The antibody Fv in this study covers a largely helical surface of HxlR, a bacterial helix-turn-helix transcriptional activator. Aromatic and aliphatic side chains lie there among charged ones, with loops at the edges. All structures and outcomes are computed, so the effects on binding, however believable, remain predictions.

Target sequence: MAQKSFEDYMECPFHLAMSVLEGRWKFAILYVLSARGTLRFKELERSVPGISTRMLTKELKHLESHGIVRRVPYATVPPKVEYSLTDIGISVSPVIDEISKWGEQYLASVDPSTS

Starting antibody: VH: QVQLVQSGAEVKKPGSSVKVSCKASGGRVIYRAISWVRQAPGQGLEWMGWILSISGWINYAQKFQGRVIITADESSNTAYMELNSLKSEDTAVYYCAKLKRFSLSFTKGSELDGLDIWGQGTMVTVSS VL: DIVLTQTPLSLPVSLGDQASISCRSSQSLVDNKGNTYLHWYLQKPGQSPKLLIYKVSERYSGVPDRFSGSGSGTDFTLKISRVEAEDLGVYFCSQFDFFTGSTFGAGTKLELK

Predicted structure:
């Protein structure tokens, strides 16, 4: 048997979620779009601390390919491209917040200097 | 309790660079947002930048963009600020400080709670 | 950049006086969830700054209740109900923004008449 069935992929929804969400930059990009709405590439680049043009391009392509970010080009002079969260992209927000909440609890357990 | 201890005073010539260290104890530097703030003699506080090392996030004040490099080293539990192309107006006390809490929230309010622990300051004098 | 304007720059007082320090922002500091990241610091002579008040009105641990912060939007106030000798020094307001970074007001020197 050389080919995996659709059912094999459905048994690992955790890995699917991680393939969409993990990485150093996705949290910041999603946060910026969530907080500021629709932005152009250069506005995103200025808003995500420390990101390079090359890395932002790569991350946006990945998020678009998974339906998390919508890319809308406009035929204007000069050309304008806008980025925003899709409905599925917005639905990720509470998941990220729960992960962050757990991360804070974990930090408090290993670094009890917090009050 | 986190404590921040900075490197000693430095005297530098114009055009040179300085690298100030900020060693943390009682907590991990990589898990904290660390800001660098300077104060020229008789003057107010001037923010230079912040780092959250575990996330790779770094933000520099526009005035210092291109001259300042802020880093953190996990193994030594130390943050660094390097200022290049020094001028006489860079004579100041340089502070590192940590944010009390840095927590972003997509659905609720974030927590960005001010600088609660400060290093003792490092005097950098730039003179001919 | 967000500019914070403090008034007055110098505030002479007698011990026991009430003191009030203003901080005005060039733009609203309220985020889209209703939070405001405006903080107050005291720097005594020869010392590092110390956090007094965070998020407008929250007293930091160990700060006496004679210190209070208030305000919203662009206008903020630090009040000291009865000034004591240990309160003398320079007060700074500050804001923090994830996108643009942090700024400080120029400071208000609280000093004896």
């Amino acid at each position: 048997m050389a080919q995996k069935s659709f059912e094999d992929y459905m048994e690992c929804p955790f890995h699917l979620a991680m393939s969409v969400l993990e990485g150093r930059w996705k949290f910041a990009i999603l946060y910026v779009l969530s907080a500021r709405g629709t932005l152009r590439f250069k506005e995103l680049e200025r808003s995500v601390p420390g990101i390079s043009t090359r890395m932002l391009t790569k991350e946006l392509k990945h998020l678009e390919s998974h339906g998390i970010v919508r890319r809308v080009p406009y035929a204007t002079v000069p050309p304008k491209v806008e980025y925003s969260l899709t409905d599925i992209g917005i639905s990720v927000s509470p998941v990220i917040d729960e992960i962050s909440k757990w991360g804070e609890q974990y930090l408090a357990s290993v670094d009890p200097s917090t009050s | 309790q986190v404590q921040l201890v900075q490197s000693g005073a430095e005297v530098k010539k114009p055009g040179s660079s300085v690298k100030v260290s900020c060693k943390a104890s009682g907590g991990r530097v990589i898990y904290r947002a660390i800001s660098w703030v300077r104060q020229a003699p008789g003057q107010g506080l001037e923010w230079m930048g912040w780092i959250l090392s575990i996330s790779g996030w770094i933000n520099y004040a526009q005035k210092f963009q291109g001259r300042v490099i802020i880093t953190a080293d996990e193994s030594s539990n130390t943050a660094y600020m390097e200022l290049n192309s020094l001028k006489s107006e860079d004579t100041a006390v340089y502070y590192c400080a940590k944010l009390k809490r840095f927590s972003l929230s997509f659905t609720k309010g974030s927590e960005l709670d001010g600088l609660d622990i400060w290093g003792q300051g490092t005097m950098v004098t730039v003179s001919s | 950049d967000i500019v914070l304007t403090q008034t007055p720059l110098s505030l002479p007082v007698s011990l026991g006086d009430q003191a009030s320090i203003s901080c005005r922002s060039s733009q609203s500091l309220v985020d889209n969830k209703g939070n405001t990241y405006l903080h107050w610091y005291l720097q005594k002579p020869g010392q590092s700054p110390k956090l007094l008040i965070y998020k407008v009105s929250e007293r930091y641990s160990g700060v006496p209740d004679r210190f209070s912060g208030s305000g919203s939007g662009t206008d903020f106030t630090l009040k000291i109900s009865r000034v004591e000798a240990e309160d003398l020094g320079v007060y700074f307001c500050s804001q923090f923004d994830f996108f643009t970074g942090s700024t400080f007001g120029a400071g208000t020197k609280l000093e004896l008449k």

Antibody residues are marked HC (heavy chain) or LC (light chain) and numbered sequentially along each chain, not by an antibody scheme. Unmarked residues belong to HxlR. Each variant is built on, and compared with, the best design so far, called the parent.

## Variant 1: Valine and lysine for aromatic rings

The mutations are HC Trp57 to Val and HC Phe106 to Lys. The tryptophan, in CDR-H2, rests against Trp25, Phe27, Ala28 and Pro49. The phenylalanine, in CDR-H3, sits in a pocket lined by Phe27, Leu30, Tyr31, Ser34, Ser93, Ile96 and Asp97, and its backbone hydrogen-bonds to Asp97.

The variant ranks far worse and yields no reliable model of the complex. Burying a charge in a mostly nonpolar pocket is probably costly, although the loss of the broad indole could matter as much.

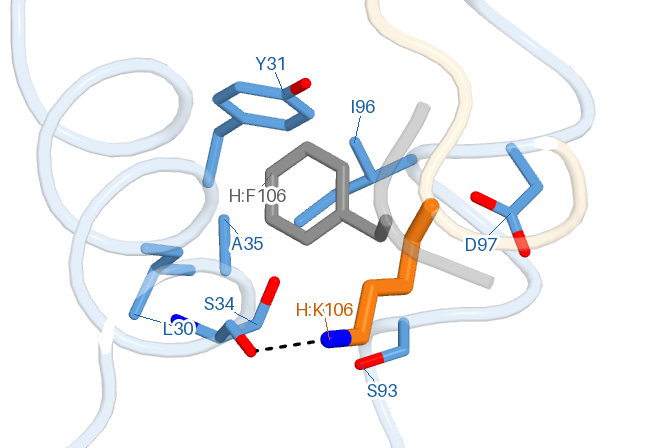
HC Phe106 to Lys near Leu30, Tyr31, Ile96 and Asp97, with the old side chain gray, the new one orange and the target blue. Each close-up shows one of several predicted models, with close polar atoms joined by dashes; the text follows the consensus of the predictions, so the two can differ.

## Variant 2: Around Tyr31 and Ala35

HC Ser110 to Asn alters a hydrogen-bond partner of Tyr31, while LC Asn32 to Gly removes a side chain that only grazes Ser34 and Ala35.

Predicted affinity is essentially unchanged, and the parent stays. HC Asn110 keeps the bond to Tyr31, LC Gly32 makes no lasting contact, and LC Phe99 now reaches Ser47. Apparently one small polar partner for Tyr31 serves about as well as another.

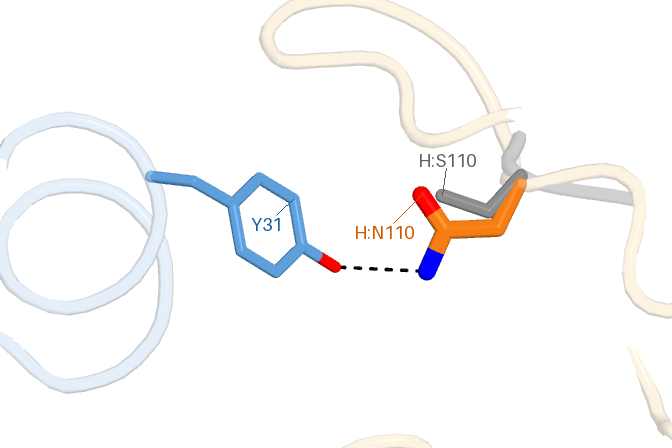
HC Ser110 to Asn beside Tyr31.

## Variant 3: Tyrosine at the pocket

This variant combines HC Ser55 to Gly, HC Arg101 to Thr and HC Phe106 to Tyr. The serine brushes Arg24, the arginine forms a salt bridge with Glu104, and the phenylalanine fills the pocket.

The modelled interaction gets weaker. HC Tyr106 stays in the pocket and hydrogen-bonds to the Phe27 backbone, but HC Gly55 and HC Thr101 make no steady contacts. In CDR-H2, HC Trp50 loses Pro49, and HC Trp57 loses Trp25 and Phe27. The missing salt bridge and loosened packing plausibly outweigh the new bonding.

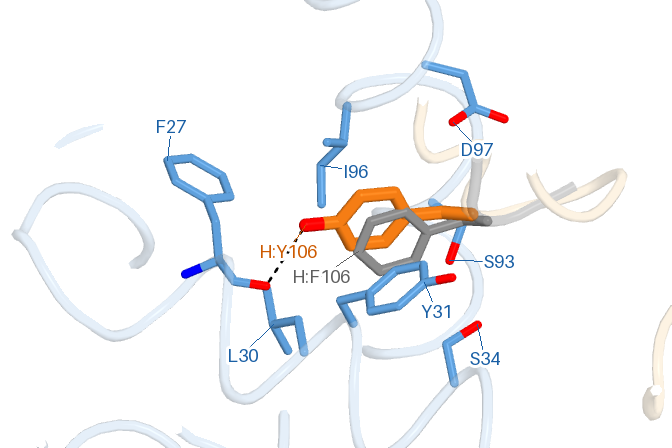
HC Phe106 to Tyr among Phe27, Leu30, Tyr31 and Ile96.

## Variant 4: Redistributing aromatic bulk

HC Gly26 to Tyr adds a ring where there is only glancing contact with Asp111 and Ser113. HC Phe106 to Trp enlarges the pocket residue, and LC Phe98 to Val shrinks one that lies against Tyr31 and Pro49.

Predicted affinity falls steeply, and no dependable binding arrangement emerges. Tryptophan may be too large for the pocket and valine too short to cover Tyr31, but their effects cannot be separated from that of HC Tyr26.

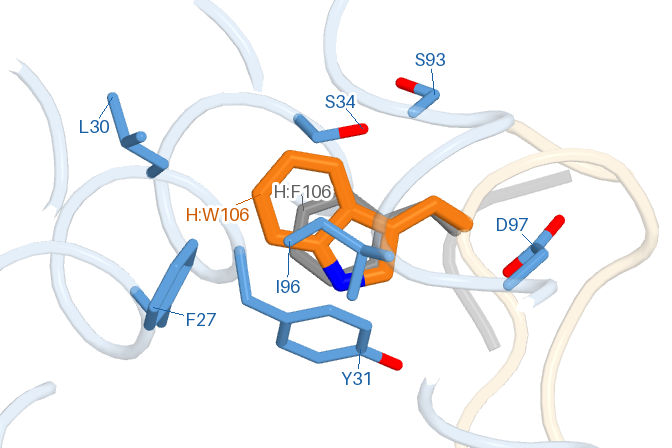
HC Phe106 to Trp with Phe27, Leu30, Tyr31 and Ile96.

## Variant 5: Aliphatic chains near Pro49

HC Trp57 to Leu and LC Phe98 to Met both replace rings that touch Pro49. The first also covers Trp25, Phe27 and Ala28, and the second Tyr31.

Here the modelled interface deteriorates. HC Leu57 finds no stable contact, and LC Met98 retains only Tyr31. HC Trp50 loses Pro49 and the backbone bond from HC Ile58 to Gly50 disappears, despite new contacts such as HC Asn59 with Pro49. This patch seems to need the breadth of aromatic rings as well as their hydrophobicity.

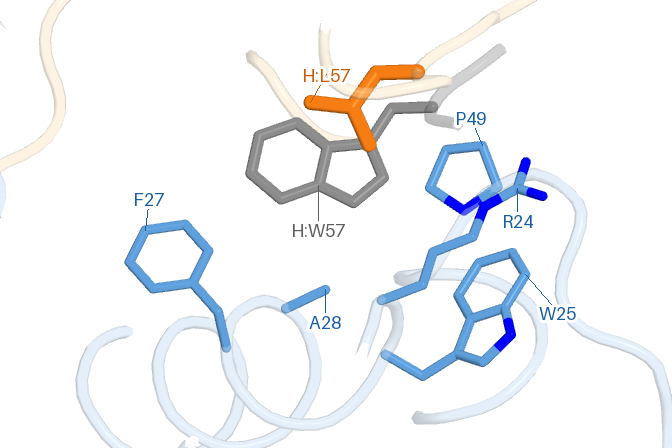
HC Trp57 to Leu beside Trp25, Phe27, Ala28 and Pro49.

## Variant 6: Smaller heavy-chain residues

The mutations are HC Arg28 to Thr, HC Ile58 to Gly and HC Phe106 to Leu. The arginine scarcely reaches Asp111, the isoleucine bonds backbone to backbone with Gly50, and the phenylalanine occupies the pocket.

Predicted affinity rises, and this variant becomes the parent. HC Leu106 packs against Phe27, Leu30, Tyr31, Ser93 and Ile96, with backbone hydrogen bonds to Ser34 as well as Asp97. HC Gly58 keeps the Gly50 bond, HC Thr28 has no steady partner, and HC Trp57 gains a bond to the Arg24 backbone. The pocket evidently does not require a ring. Leucine may let the loop settle better, though the gain belongs to the mutations jointly.

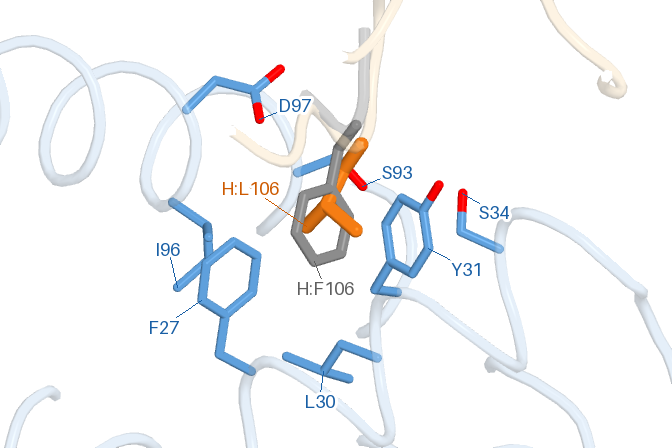
HC Phe106 to Leu among Phe27, Leu30, Tyr31, Ser34 and Ile96.

## Variant 7: The hydroxyls beside Asp97

HC Ser105 to Asp and HC Thr107 to Val replace residues that hydrogen-bond to Asp97, the threonine also touching Ser93 and Pro94. LC Phe98 to Tyr adds a hydroxyl to the ring against Tyr31 and Pro49.

The result ranks much worse, with no trustworthy pose. Neither new heavy-chain side chain would normally donate a hydrogen bond, and aspartate should repel Asp97. That is a likely cause, although LC Tyr98 may contribute.

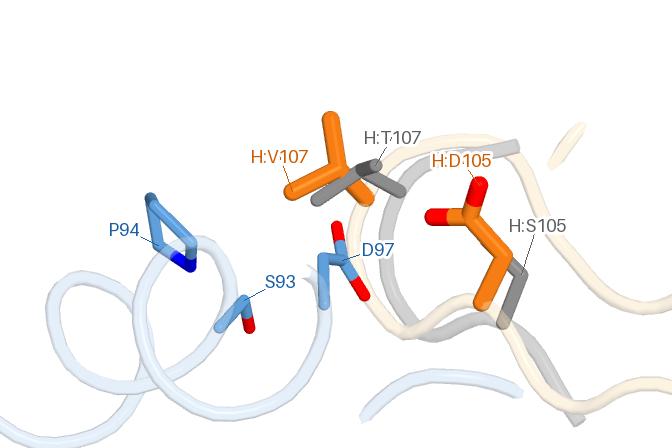
HC Thr107 to Val and HC Ser105 to Asp near Ser93, Pro94 and Asp97.

## Variant 8: Glutamine and threonine

HC Ser53 to Gln lengthens a residue in faint contact with Arg24. HC Leu106 to Thr changes the side chain held among Phe27, Leu30, Tyr31 and Ile96.

The modelled interaction becomes far weaker, and the complex cannot be placed with confidence. Threonine probably underfills the pocket while bringing a hydroxyl into nonpolar surroundings. Crowding by the glutamine is also possible.

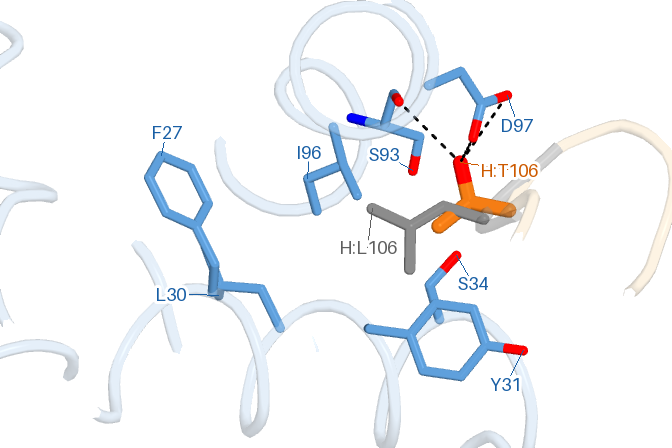
HC Leu106 to Thr with Phe27, Leu30, Tyr31 and Ile96.

## Variant 9: A positive charge near Asp97

HC Ser55 to Thr modifies a marginal contact with Arg24 and Trp25. HC Thr107 to Lys replaces a residue that nestles against Ser93, Pro94 and Asp97 and bonds to Asp97 through both backbone and side chain.

Predicted affinity falls. HC Thr55 stays marginal, while HC Lys107 only skims the threonine's former partners and forms no salt bridge. Asp97 appears to favor a short, well-placed donor here over a long chain of opposite charge.

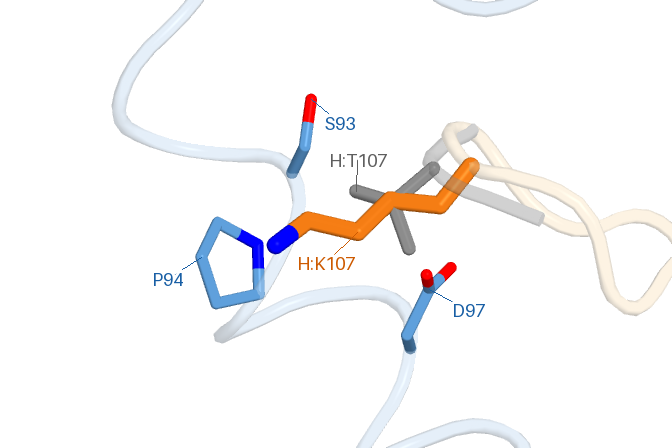
HC Thr107 to Lys beside Ser93, Pro94 and Asp97.

## Variant 10: Neighbours of Asp97 and Tyr31

This variant carries HC Ser105 to Asn, HC Ser110 to Gly and LC Phe98 to Tyr. In the parent, HC Ser105 bonds to Asp97, HC Ser110 lightly touches Tyr31, and LC Phe98 contacts Tyr31 and Pro49.

The modelled interface deteriorates sharply. HC Asn105 meets Asp97 without a hydrogen bond, HC Gly110 stays peripheral, and LC Tyr98 keeps Tyr31 but loses Pro49. HC Trp50 also lets go of Pro49, and HC Trp57 of Arg24 and Trp25. As in variant 7, HC Ser105 and LC Phe98 change together, so either or both may be responsible.

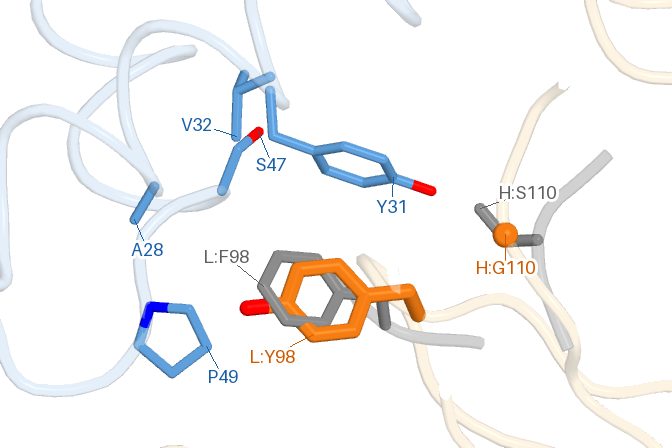
LC Phe98 to Tyr and HC Ser110 to Gly with Ala28, Tyr31, Val32 and Pro49.

## Variant 11: Carboxylates and a leucine

HC Ser103 to Asp changes a residue just within reach of Glu104, and HC Thr107 to Leu removes a hydroxyl bonded to Asp97. LC Phe99 to Glu replaces a ring lying on Tyr31, Val32, Arg36 and Ser47.

Overall, the variant ranks worse. LC Glu99 forms a salt bridge with Arg36 and a hydrogen bond to Ser47. However, HC Asp103 puts like charge next to Glu104, and neither HC Leu107 nor HC Leu106 now bonds to Asp97. These heavy-chain penalties may mask a useful light-chain contact.

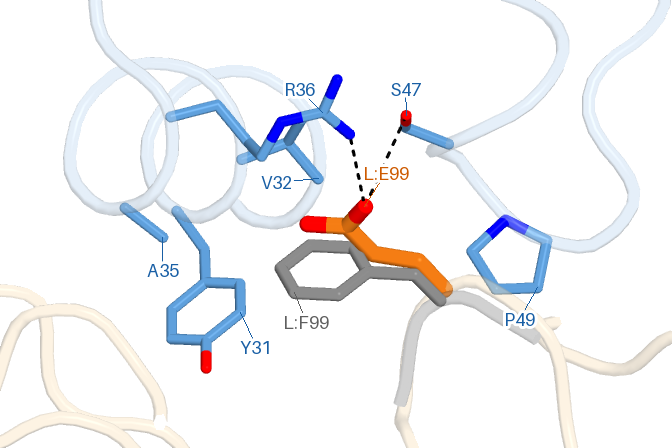
LC Phe99 to Glu near Tyr31, Val32, Arg36 and Ser47.

## Variant 12: Acids for aliphatic residues

HC Ile54 to Asp alters a residue on the fringe of Arg24, and HC Leu106 to Glu alters the occupant of the pocket.

A large fall in predicted affinity follows, and no credible pose is found. Glutamate would have to shed water to enter the pocket, with Asp97 close by. HC Asp54 could also unsettle its own loop.

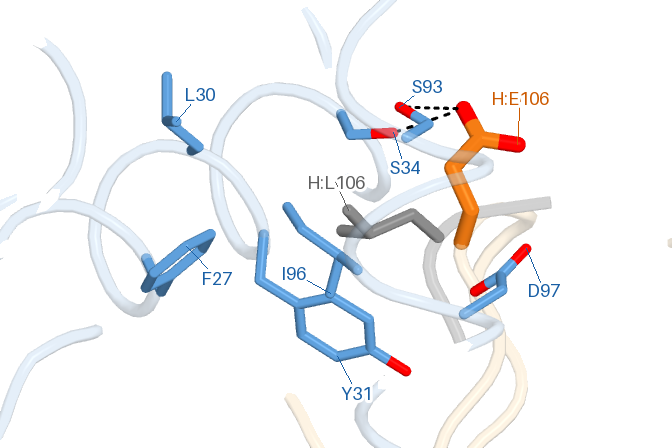
HC Leu106 to Glu with Phe27, Leu30, Ile96 and Asp97.

## Variant 13: A ring and a shifted branch

HC Gly27 to Tyr adds bulk at a slight contact with Asp111. HC Leu106 to Ile moves the branch point of the side chain packed against Phe27, Leu30, Tyr31, Ser93 and Ile96.

The modelled interaction gets stronger, and both mutations pass into the new parent. HC Ile106 keeps that packing and the backbone bond to Asp97, though not the one to Ser34. HC Tyr27 just reaches Asp111, Pro112 and Ser113. HC Ser103 gains a bond to Glu104, while HC Arg32 loses its salt bridge with Asp111. These mixed changes do not clearly explain the gain.

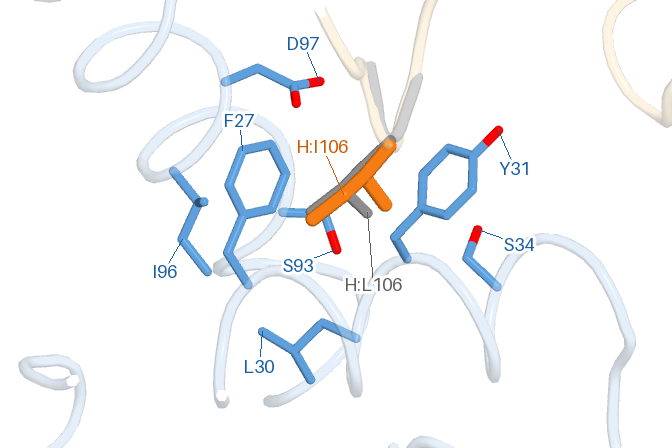
HC Leu106 to Ile among Phe27, Leu30, Tyr31 and Ile96.

## Variant 14: Arginine and serine

HC Lys100 to Arg changes a residue that hardly touches Ser115. LC Phe99 to Ser removes the ring from Tyr31, Val32, Arg36 and Ser47.

The modelled interface improves, and both mutations are kept. LC Ser99 hydrogen-bonds to Arg36 and the Ser47 backbone, and LC Phe98 extends its packing to Ala28 and Val32. Serine seems to suit this polar edge while leaving room for the neighbouring ring. HC Arg100 makes no persistent contact, but could act indirectly.

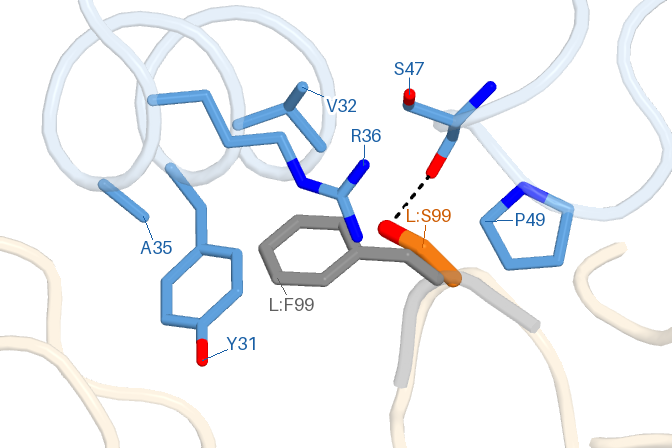
LC Phe99 to Ser near Val32, Arg36 and Ser47.

## What the predictions favor

Variant 14 is the best design and ranks far better than the start, with a confidently modelled interface. It carries HC Tyr27, Thr28, Gly58, Arg100 and Ile106, together with LC Ser99.

Final antibody: VH: QVQLVQSGAEVKKPGSSVKVSCKASGYTVIYRAISWVRQAPGQGLEWMGWILSISGWGNYAQKFQGRVIITADESSNTAYMELNSLKSEDTAVYYCAKLRRFSLSITKGSELDGLDIWGQGTMVTVSS VL: DIVLTQTPLSLPVSLGDQASISCRSSQSLVDNKGNTYLHWYLQKPGQSPKLLIYKVSERYSGVPDRFSGSGSGTDFTLKISRVEAEDLGVYFCSQFDFSTGSTFGAGTKLELK

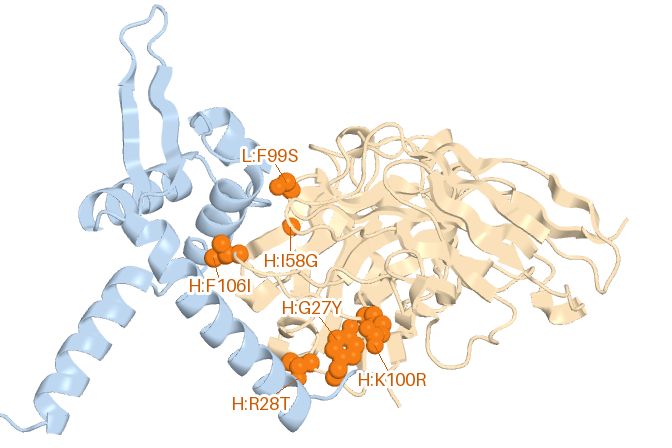
The final complex, with HxlR pale blue, the antibody pale orange and the side chains that differ from the start as orange spheres.

Since mutations always come in groups, the preferences at single positions are inferences. At HC position 106, the predictions favor a medium-sized hydrophobic side chain, isoleucine or leucine, for the pocket formed by Phe27, Leu30, Tyr31 and Ile96. On either side, they favor the small hydroxyls of HC Ser105 and HC Thr107 as donors to Asp97. HC Arg101 and HC Ser103 complement Glu104.

Aromatic rings at HC Trp57 and LC Phe98 suit the surface around Trp25, Ala28, Tyr31 and Pro49. At LC position 99, a small polar residue can engage Arg36 and Ser47.

The changes to avoid are charged, polar or oversized side chains in the pocket, carboxylates facing Asp97 or Glu104, loss of the hydroxyls beside Asp97, and replacement of the rings around Pro49.